# Substitutions in a nanobody against an archaeal 8-oxo-dGTP diphosphatase

The target is an 8-oxo-dGTP diphosphatase from a Candidatus Bathyarchaeota archaeon. Its binding site combines an extended, proline-rich N-terminal segment, a hydrophobic patch on the strands, and neighboring polar and charged residues.

Target sequence: MPSTVPIPMITVAGGIIQKDDKILIAQRHRDDTHGLKWEFPGGTLKPDECGEDGVVREIMEELGIVVDVVCYYGSYTEPPLRILYYLLRYVSGEIRLTEHEQANWITKDELLDYDLLSGDLIIAQNLLSHPKNPLSR

The binder is a 118-residue nanobody, numbered sequentially rather than by an antibody scheme.

Starting sequence: EVQLVESGGGLVQPGGSLRLSCAASDYDFGSLDFGWYRQAPGKGREFVAAIVLGRYTGYADSVKGRFTISRDNSKNTVYLQMNSLRAEDTAVYYCAAADLDETYFEYWGQGTQVTVSS

The predicted pose of the binder on its target:
């Protein structure tokens, strides 16, 4: 019997949710892996689910809000995870937390004040470095 | 070192359900990734399900929609809920774990037998 077996790659979709000039970040539950770190909310795609549908579904499940997909933003890969990031627009609903400790609407300039997960940190730095960022005023 | 002990196996009829448990003896349970593998007689060990970074799950195509992996950090336990069982699900099921920064499972339990038979 082999003593080690590779972990299969798992695809996750994350949402950069825009409401006016702000974006939503959420703090992982204290009991989760990397507990209390901050992230763009999202989750694992279901079988045969595209990233756009999956991120909208996960946002509703985790936060109770309705969002529309604006576009694919980019990806981050650190095995065993591949994270697809989407720009999303807030549509309606009041945030109701089911998985996170808290969630904050912040300006993009506040992003690096938060202790972000490594993949989300890279995405946040990218958002800040682009002069034509759709999150700018 | 992580020690893993599986339980919950048994004999079940086709269409039935079982829930497997994997108790982990580890100081740092929250920093582990987990998976389930199975091995039928005369076959190699086959991936079934994984849960990584606390809650991101993946499944083999043969079990999607029927099996659910989950974890309960308060009990240091990982579960595999197996529904709509079929004869081809008959196997020894193994719990596996990996340290958070690793890309392979290196800790294994002794296995629990699941038999799906009329």
């Amino acid at each position: 019997m082999p003593s080690t077996v590779p972990i299969p790659m798992i695809t996750v979709a994350g949402g950069i949710i825009q409401k006016d000039d702000k974006i939503l970040i959420a703090q992982r539950h204290r009991d989760d892996t990397h507990g209390l770190k901050w992230e763009f909310p999202g989750g694992t795609l279901k079988p045969d689910e595209c990233g756009e549908d999956g991120v909208v579904r996960e946002i509703m499940e985790e936060l109770g809000i309705v969002v529309d997909v604006v576009c694919y933003y980019g990806s981050y890969t650190e095995p065993p995870l591949r994270i697809l990031y989407y720009l999303l627009r807030y549509v309606s609903g009041e945030i109701r937390l089911t998985e996170h400790e808290q969630a904050n609407w912040i300006t993009k300039d506040e992003l690096l004040d938060y202790d972000l997960l490594s993949g989300d940190l890279i995405i946040a730095q990218n958002l800040l470095s682009h002069p034509k960022n759709p999150l700018s005023r | 070192e992580v020690q893993l002990v599986e339980s919950g196996g048994g004999l079940v009829q086709p269409g039935g359900s079982l829930r497997l448990s994997c108790a982990a003896s580890d100081y740092d349970f929250g920093s582990l990734d987990f998976g389930w593998y199975r091995q039928a007689p005369g076959k190699g060990r086959e991936f079934v399900a994984a849960i990584v970074l606390g809650r991101y799950t993946g499944y083999a195509d043969s079990v999607k929609g029927r099996f659910t992996i989950s974890r309960d950090n308060s009990k240091n336990t990982v579960y595999l809920q197996m529904n709509s069982l079929r004869a081809e699900d008959t196997a020894v099921y193994y719990c596996a774990a990996a340290d958070l920064d690793e890309t392979y499972f290196e800790y294994w339990g002794q296995g629990t037998q699941v038999t799906v038979s009329s």

Initially, the binder's CDR3 and framework lie along the target's N-terminal segment. CDR2 meets the target's hydrophobic I10, V12 and L81 and its charged R28, D32 and E39. All structures and binding effects here are computed predictions, not experimental findings. Each candidate is built from the best design so far, called the baseline.

## 1. Y56R

The binder's Y56, in CDR2, rests against target V12 and L81 and hydrogen-bonds to target R28. For the Y56R variant, predicted binding deteriorates sharply.

No reliable bound arrangement emerges, so there are no new contacts to examine. Arginine plausibly fails to replace the ring's packing while bringing a positive charge near R28. The baseline keeps Y56.

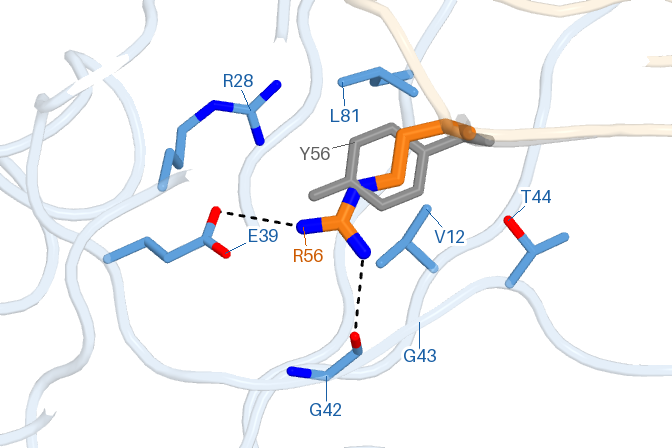
Y56R, with the old side chain in gray, the new one in orange, and target residues including V12, R28 and L81 in blue. Only one of the repeated predictions is pictured each time, with dashes for its possible hydrogen bonds; the description keeps to bonds found in a majority of the models.

## 2. Y104Q

In CDR3, Y104 leans on target T4. Y104Q brings essentially no change in predicted binding.

Glutamine hydrogen-bonds to T4 and lies along target T4, V5 and P6. An aromatic ring seems unnecessary here, but the added contacts offer no clear advantage, and the substitution is not kept.

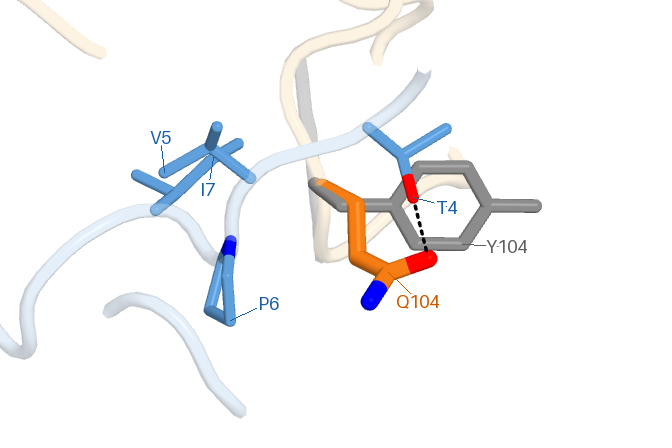
Y104Q beside target T4, V5, P6 and I7.

## 3. L100I

L100 of CDR3 touches the target loop residues T33 and H34. The modelled interaction of the L100I variant keeps about the strength of the baseline.

Isoleucine, which branches closer to the backbone, retains T33 but loses H34, suggesting that the H34 contact contributes little. Leucine stays.

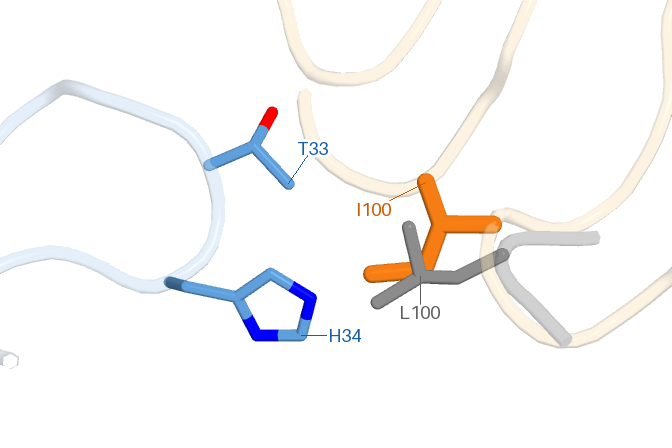
L100I with target T33 and H34.

## 4. D33N and E102S

The binder's D33 (CDR1) and E102 (CDR3) each only graze target I7. With both substitutions, predicted binding is stronger than that of the baseline.

N33 has no persistent target contact and S102 still only brushes I7, so contacts do not explain the gain. Removing two negative charges near a hydrophobic residue may lower the cost of shedding water, though neither substitution can be credited alone. Both enter the baseline.

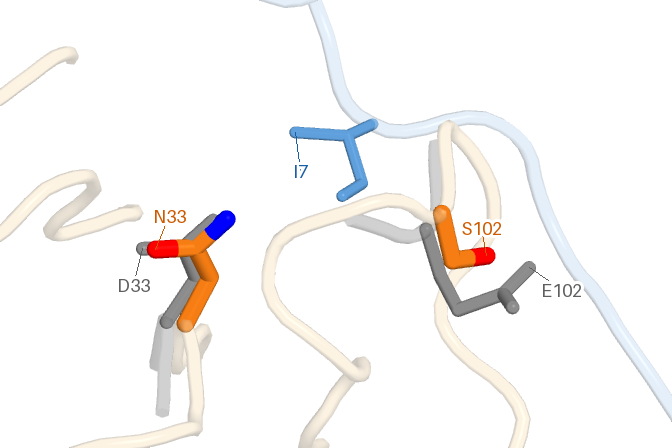
D33N and E102S with target I7.

## 5. V52Y

V52 of CDR2 sits against a hydrophobic cluster of target I10, P80 and L81. The computed effect of V52Y on binding is detrimental.

Tyrosine reaches the same residues, while the binder's neighboring L53 trades target L81 for H34. The larger ring may crowd a space that suits valine and displace the loop. V52 is retained.

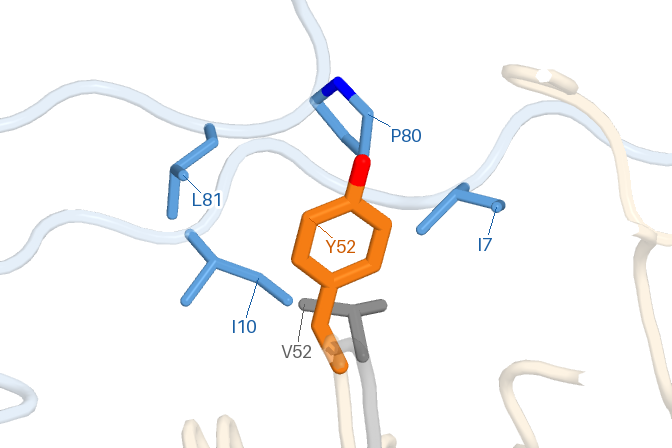
V52Y among target I7, I10, P80 and L81.

## 6. G30I

In the current baseline, G30 of CDR1 makes only glancing contact with target T33. For the G30I variant, binding is predicted to improve greatly.

I30 forms a backbone hydrogen bond to T33, while the binder's L53 loses its packing there. A β-branched residue is less flexible than glycine and may steady CDR1 in a suitable shape. This is tentative, since the starting design makes that bond with glycine. G30I joins D33N and E102S in the baseline.

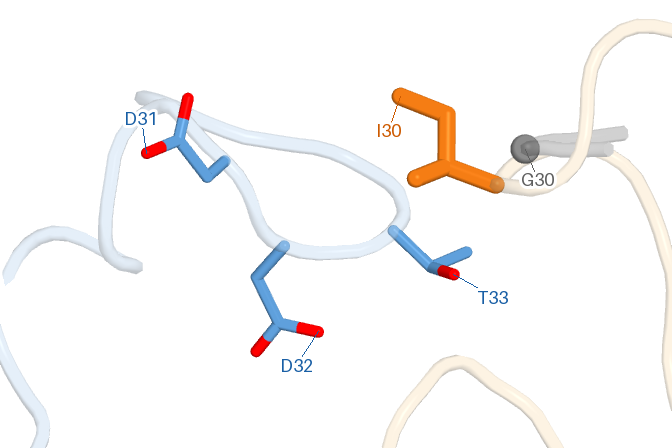
G30I next to target D31, D32 and T33.

## 7. G54P

G54 of CDR2 makes a backbone hydrogen bond to target T33. G54P gives a far worse predicted binder.

The variant cannot be placed on the target with confidence. Proline restricts backbone angles and lacks an amide hydrogen, so it may prevent CDR2 from adopting its bound shape. The substitution is dropped.

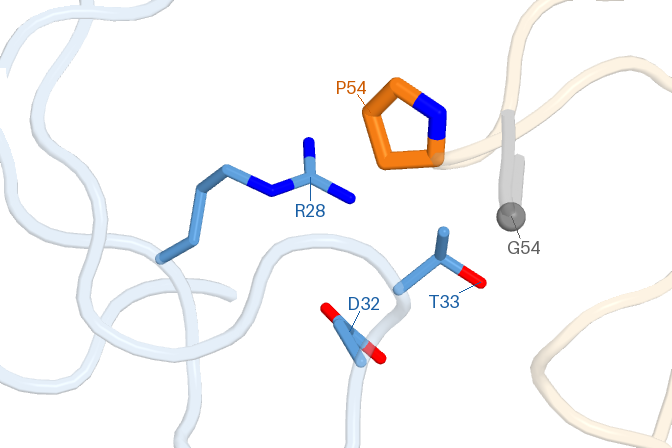
G54P with target R28, D32 and T33.

## 8. R55K

R55 of CDR2 forms salt bridges with target E39 and E62, close to the target's similarly charged R28. The R55K interaction is expected to roughly match the baseline in strength.

Lysine keeps both bridges, remains near R28 and adds a bridge to target E99, while the binder's Y56 loses its hydrogen bond to R28. These changes may offset each other, or positive charge may simply be what this acidic cluster needs. R55 stays.

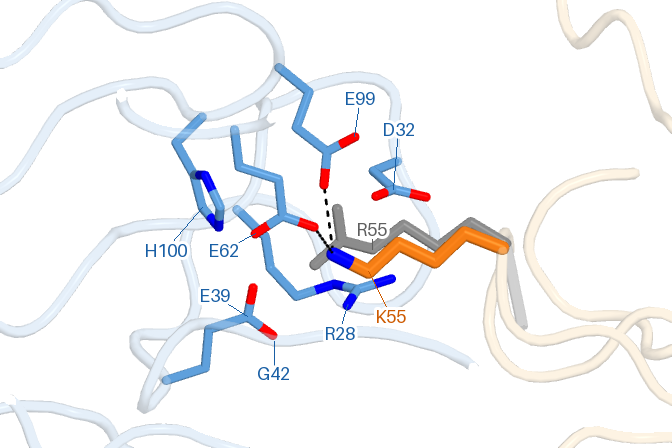
R55K among target residues including R28, E39, E62 and E99.

## 9. L53G

L53 of CDR2 contacts target L81 and makes a backbone hydrogen bond to target R28. Modelled binding of the L53G variant is on par with the baseline.

Glycine gives up the packing but preserves the hydrogen bond, which suggests that the leucine side chain is dispensable. The baseline is unchanged.

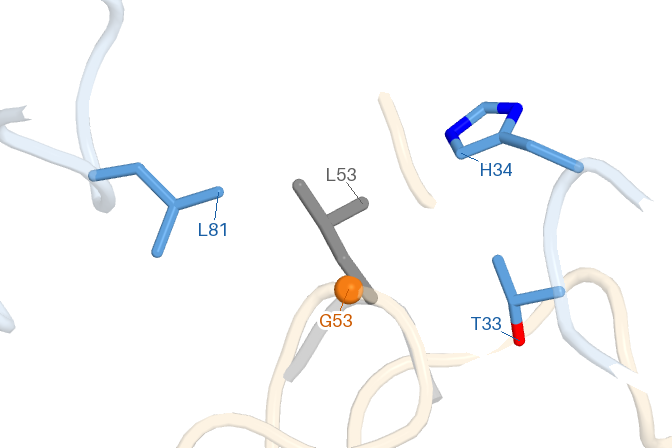
L53G with target T33, H34 and L81.

## 10. Y104V

In this baseline, the binder's Y104 stretches along target T4, V5 and P6. For the Y104V variant, predicted binding persists about unchanged.

The much smaller valine touches the same residues. Together with Y104Q, this implies that the position accepts varied size and polarity. Tyrosine remains.

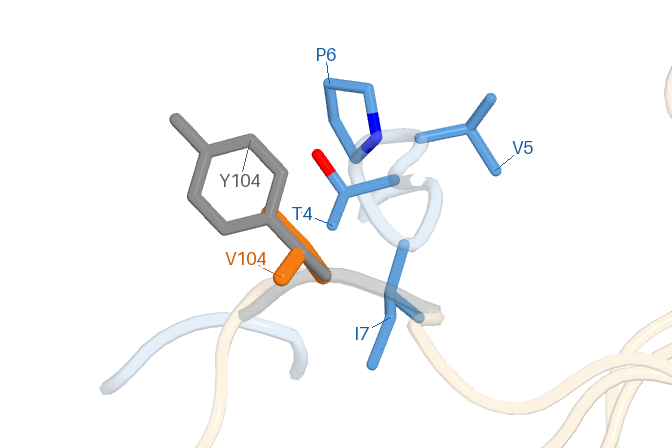
Y104V alongside target T4, V5, P6 and I7.

## 11. G54N

The binder's G54 meets target T33 through a backbone hydrogen bond. G54N yields no appreciable change in computed binding.

Asparagine exchanges that bond for hydrogen bonding and packing with target D32. Elsewhere, binder I30 gains contact with D32 and binder L53 with target T33 and H34, while framework N73 loses its bond to the backbone of target D31. The interface apparently adjusts to a modest polar residue, perhaps helped by asparagine's tolerance of glycine-like backbone angles. G54N is not carried forward.

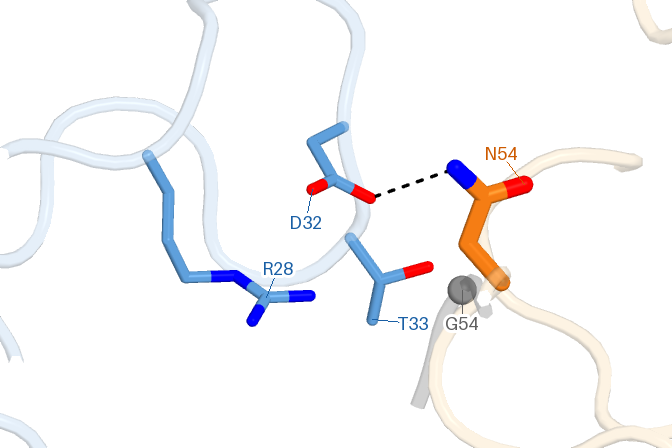
G54N near target R28, D32 and T33.

## 12. Y56W and T103D

The binder's Y56 nestles against target V12, G43 and L81 and hydrogen-bonds to R28. T103 of CDR3 pairs backbone to backbone with target I7 and touches P79. In the prediction, this variant loses a great deal of binding strength against the baseline.

Tryptophan keeps the packing and adds target G42, but lacks the R28 bond. Aspartate keeps the backbone pairing but loses P79. Since R55K loses the same R28 bond without an evident net penalty, tryptophan's bulk or a new charge in nonpolar surroundings may matter more. Their effects cannot be separated, and neither substitution is kept.

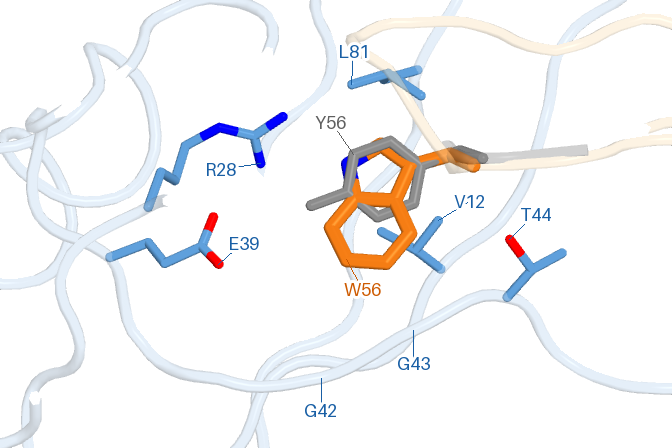
Y56W with target residues including V12, R28, G42, G43 and L81.

## 13. L100V

The binder's L100 now rests on target T33 alone. The predicted effect of L100V on binding is roughly neutral.

Valine maintains that contact, although framework Y37 loses its hydrogen bond to the backbone of target P6. As with isoleucine, another aliphatic side chain seems sufficient. The baseline retains L100.

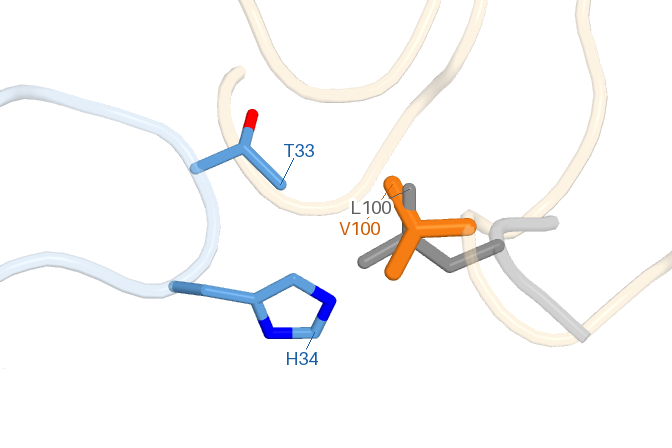
L100V beside target T33 and H34.

## 14. T57M

T57 of CDR2 makes a backbone hydrogen bond to target T44. For the T57M variant, binding is expected to weaken.

The bond survives, so the contacts leave the loss unexplained. One possibility is that β-branched threonine supports an extended backbone better than flexible methionine does. T57 stays.

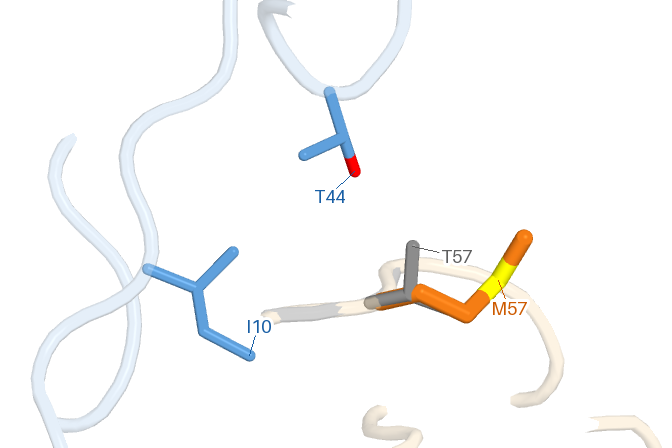
T57M with target I10 and T44.

## 15. G54Y and G58N

In CDR2, G54 has its backbone hydrogen bond to target T33, and G58 lightly brushes target I10. With both substitutions, modelled binding is far weaker than that of the baseline.

Y54 keeps the bond and lies against target D32 and T33, N58 presses on I10, and the binder's Y56 loses its hydrogen bond to target R28. Added bulk may strain the loop despite the new contacts, but either substitution, or both, could be responsible. Neither is adopted.

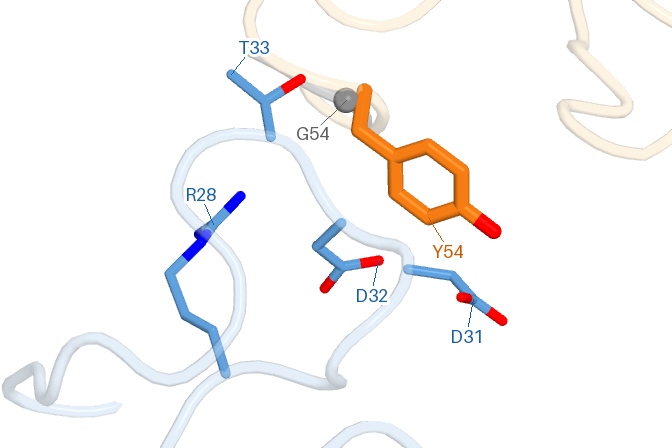
G54Y with target R28, D31, D32 and T33.

## The resulting design

The best design is candidate 6, which carries G30I, D33N and E102S. It is predicted to bind far better than the starting nanobody, with a confidently modelled interface.

Final sequence: EVQLVESGGGLVQPGGSLRLSCAASDYDFISLNFGWYRQAPGKGREFVAAIVLGRYTGYADSVKGRFTISRDNSKNTVYLQMNSLRAEDTAVYYCAAADLDSTYFEYWGQGTQVTVSS

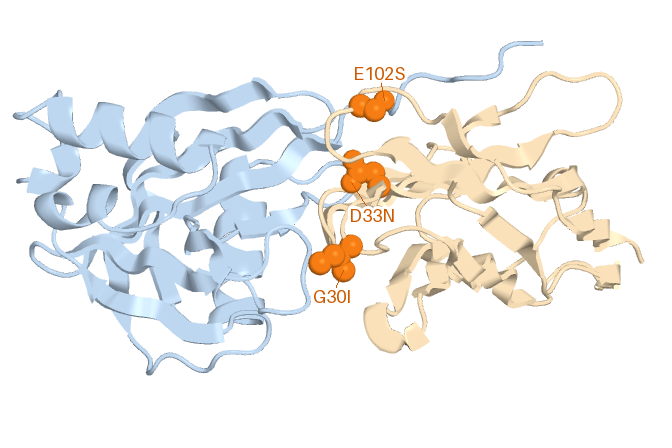
The whole final complex, with the target in pale blue, the binder in pale orange, and the G30I, D33N and E102S side chains as orange spheres.

## What this target wants from a binder

The predictions favor a CDR2 with compact, hydrophobic V52 against target I10, P80 and L81, and with Y56 against target V12, L81 and R28. They also favor threonine at binder position 57, glycine or asparagine at 54, and arginine or lysine at 55, facing target E39 and E62. Along the target's N-terminal segment, binder T103 and F105 supply backbone pairing, supported by framework Y37, F47 and W108, though none of these is tested alone.

The predicted gains come from lightly contacting positions: isoleucine at binder position 30, and neutral residues at 33 and 102 taken together. Positions 53, 100 and 104 tolerate the alternatives tried without improving.

The predictions argue against arginine at binder position 56, proline at 54, tyrosine at 52 and methionine at 57, and against pairing Y56W with T103D or G54Y with G58N. Overall, they favor preserving the fit of CDR2 over enlarging its side chains to add contacts.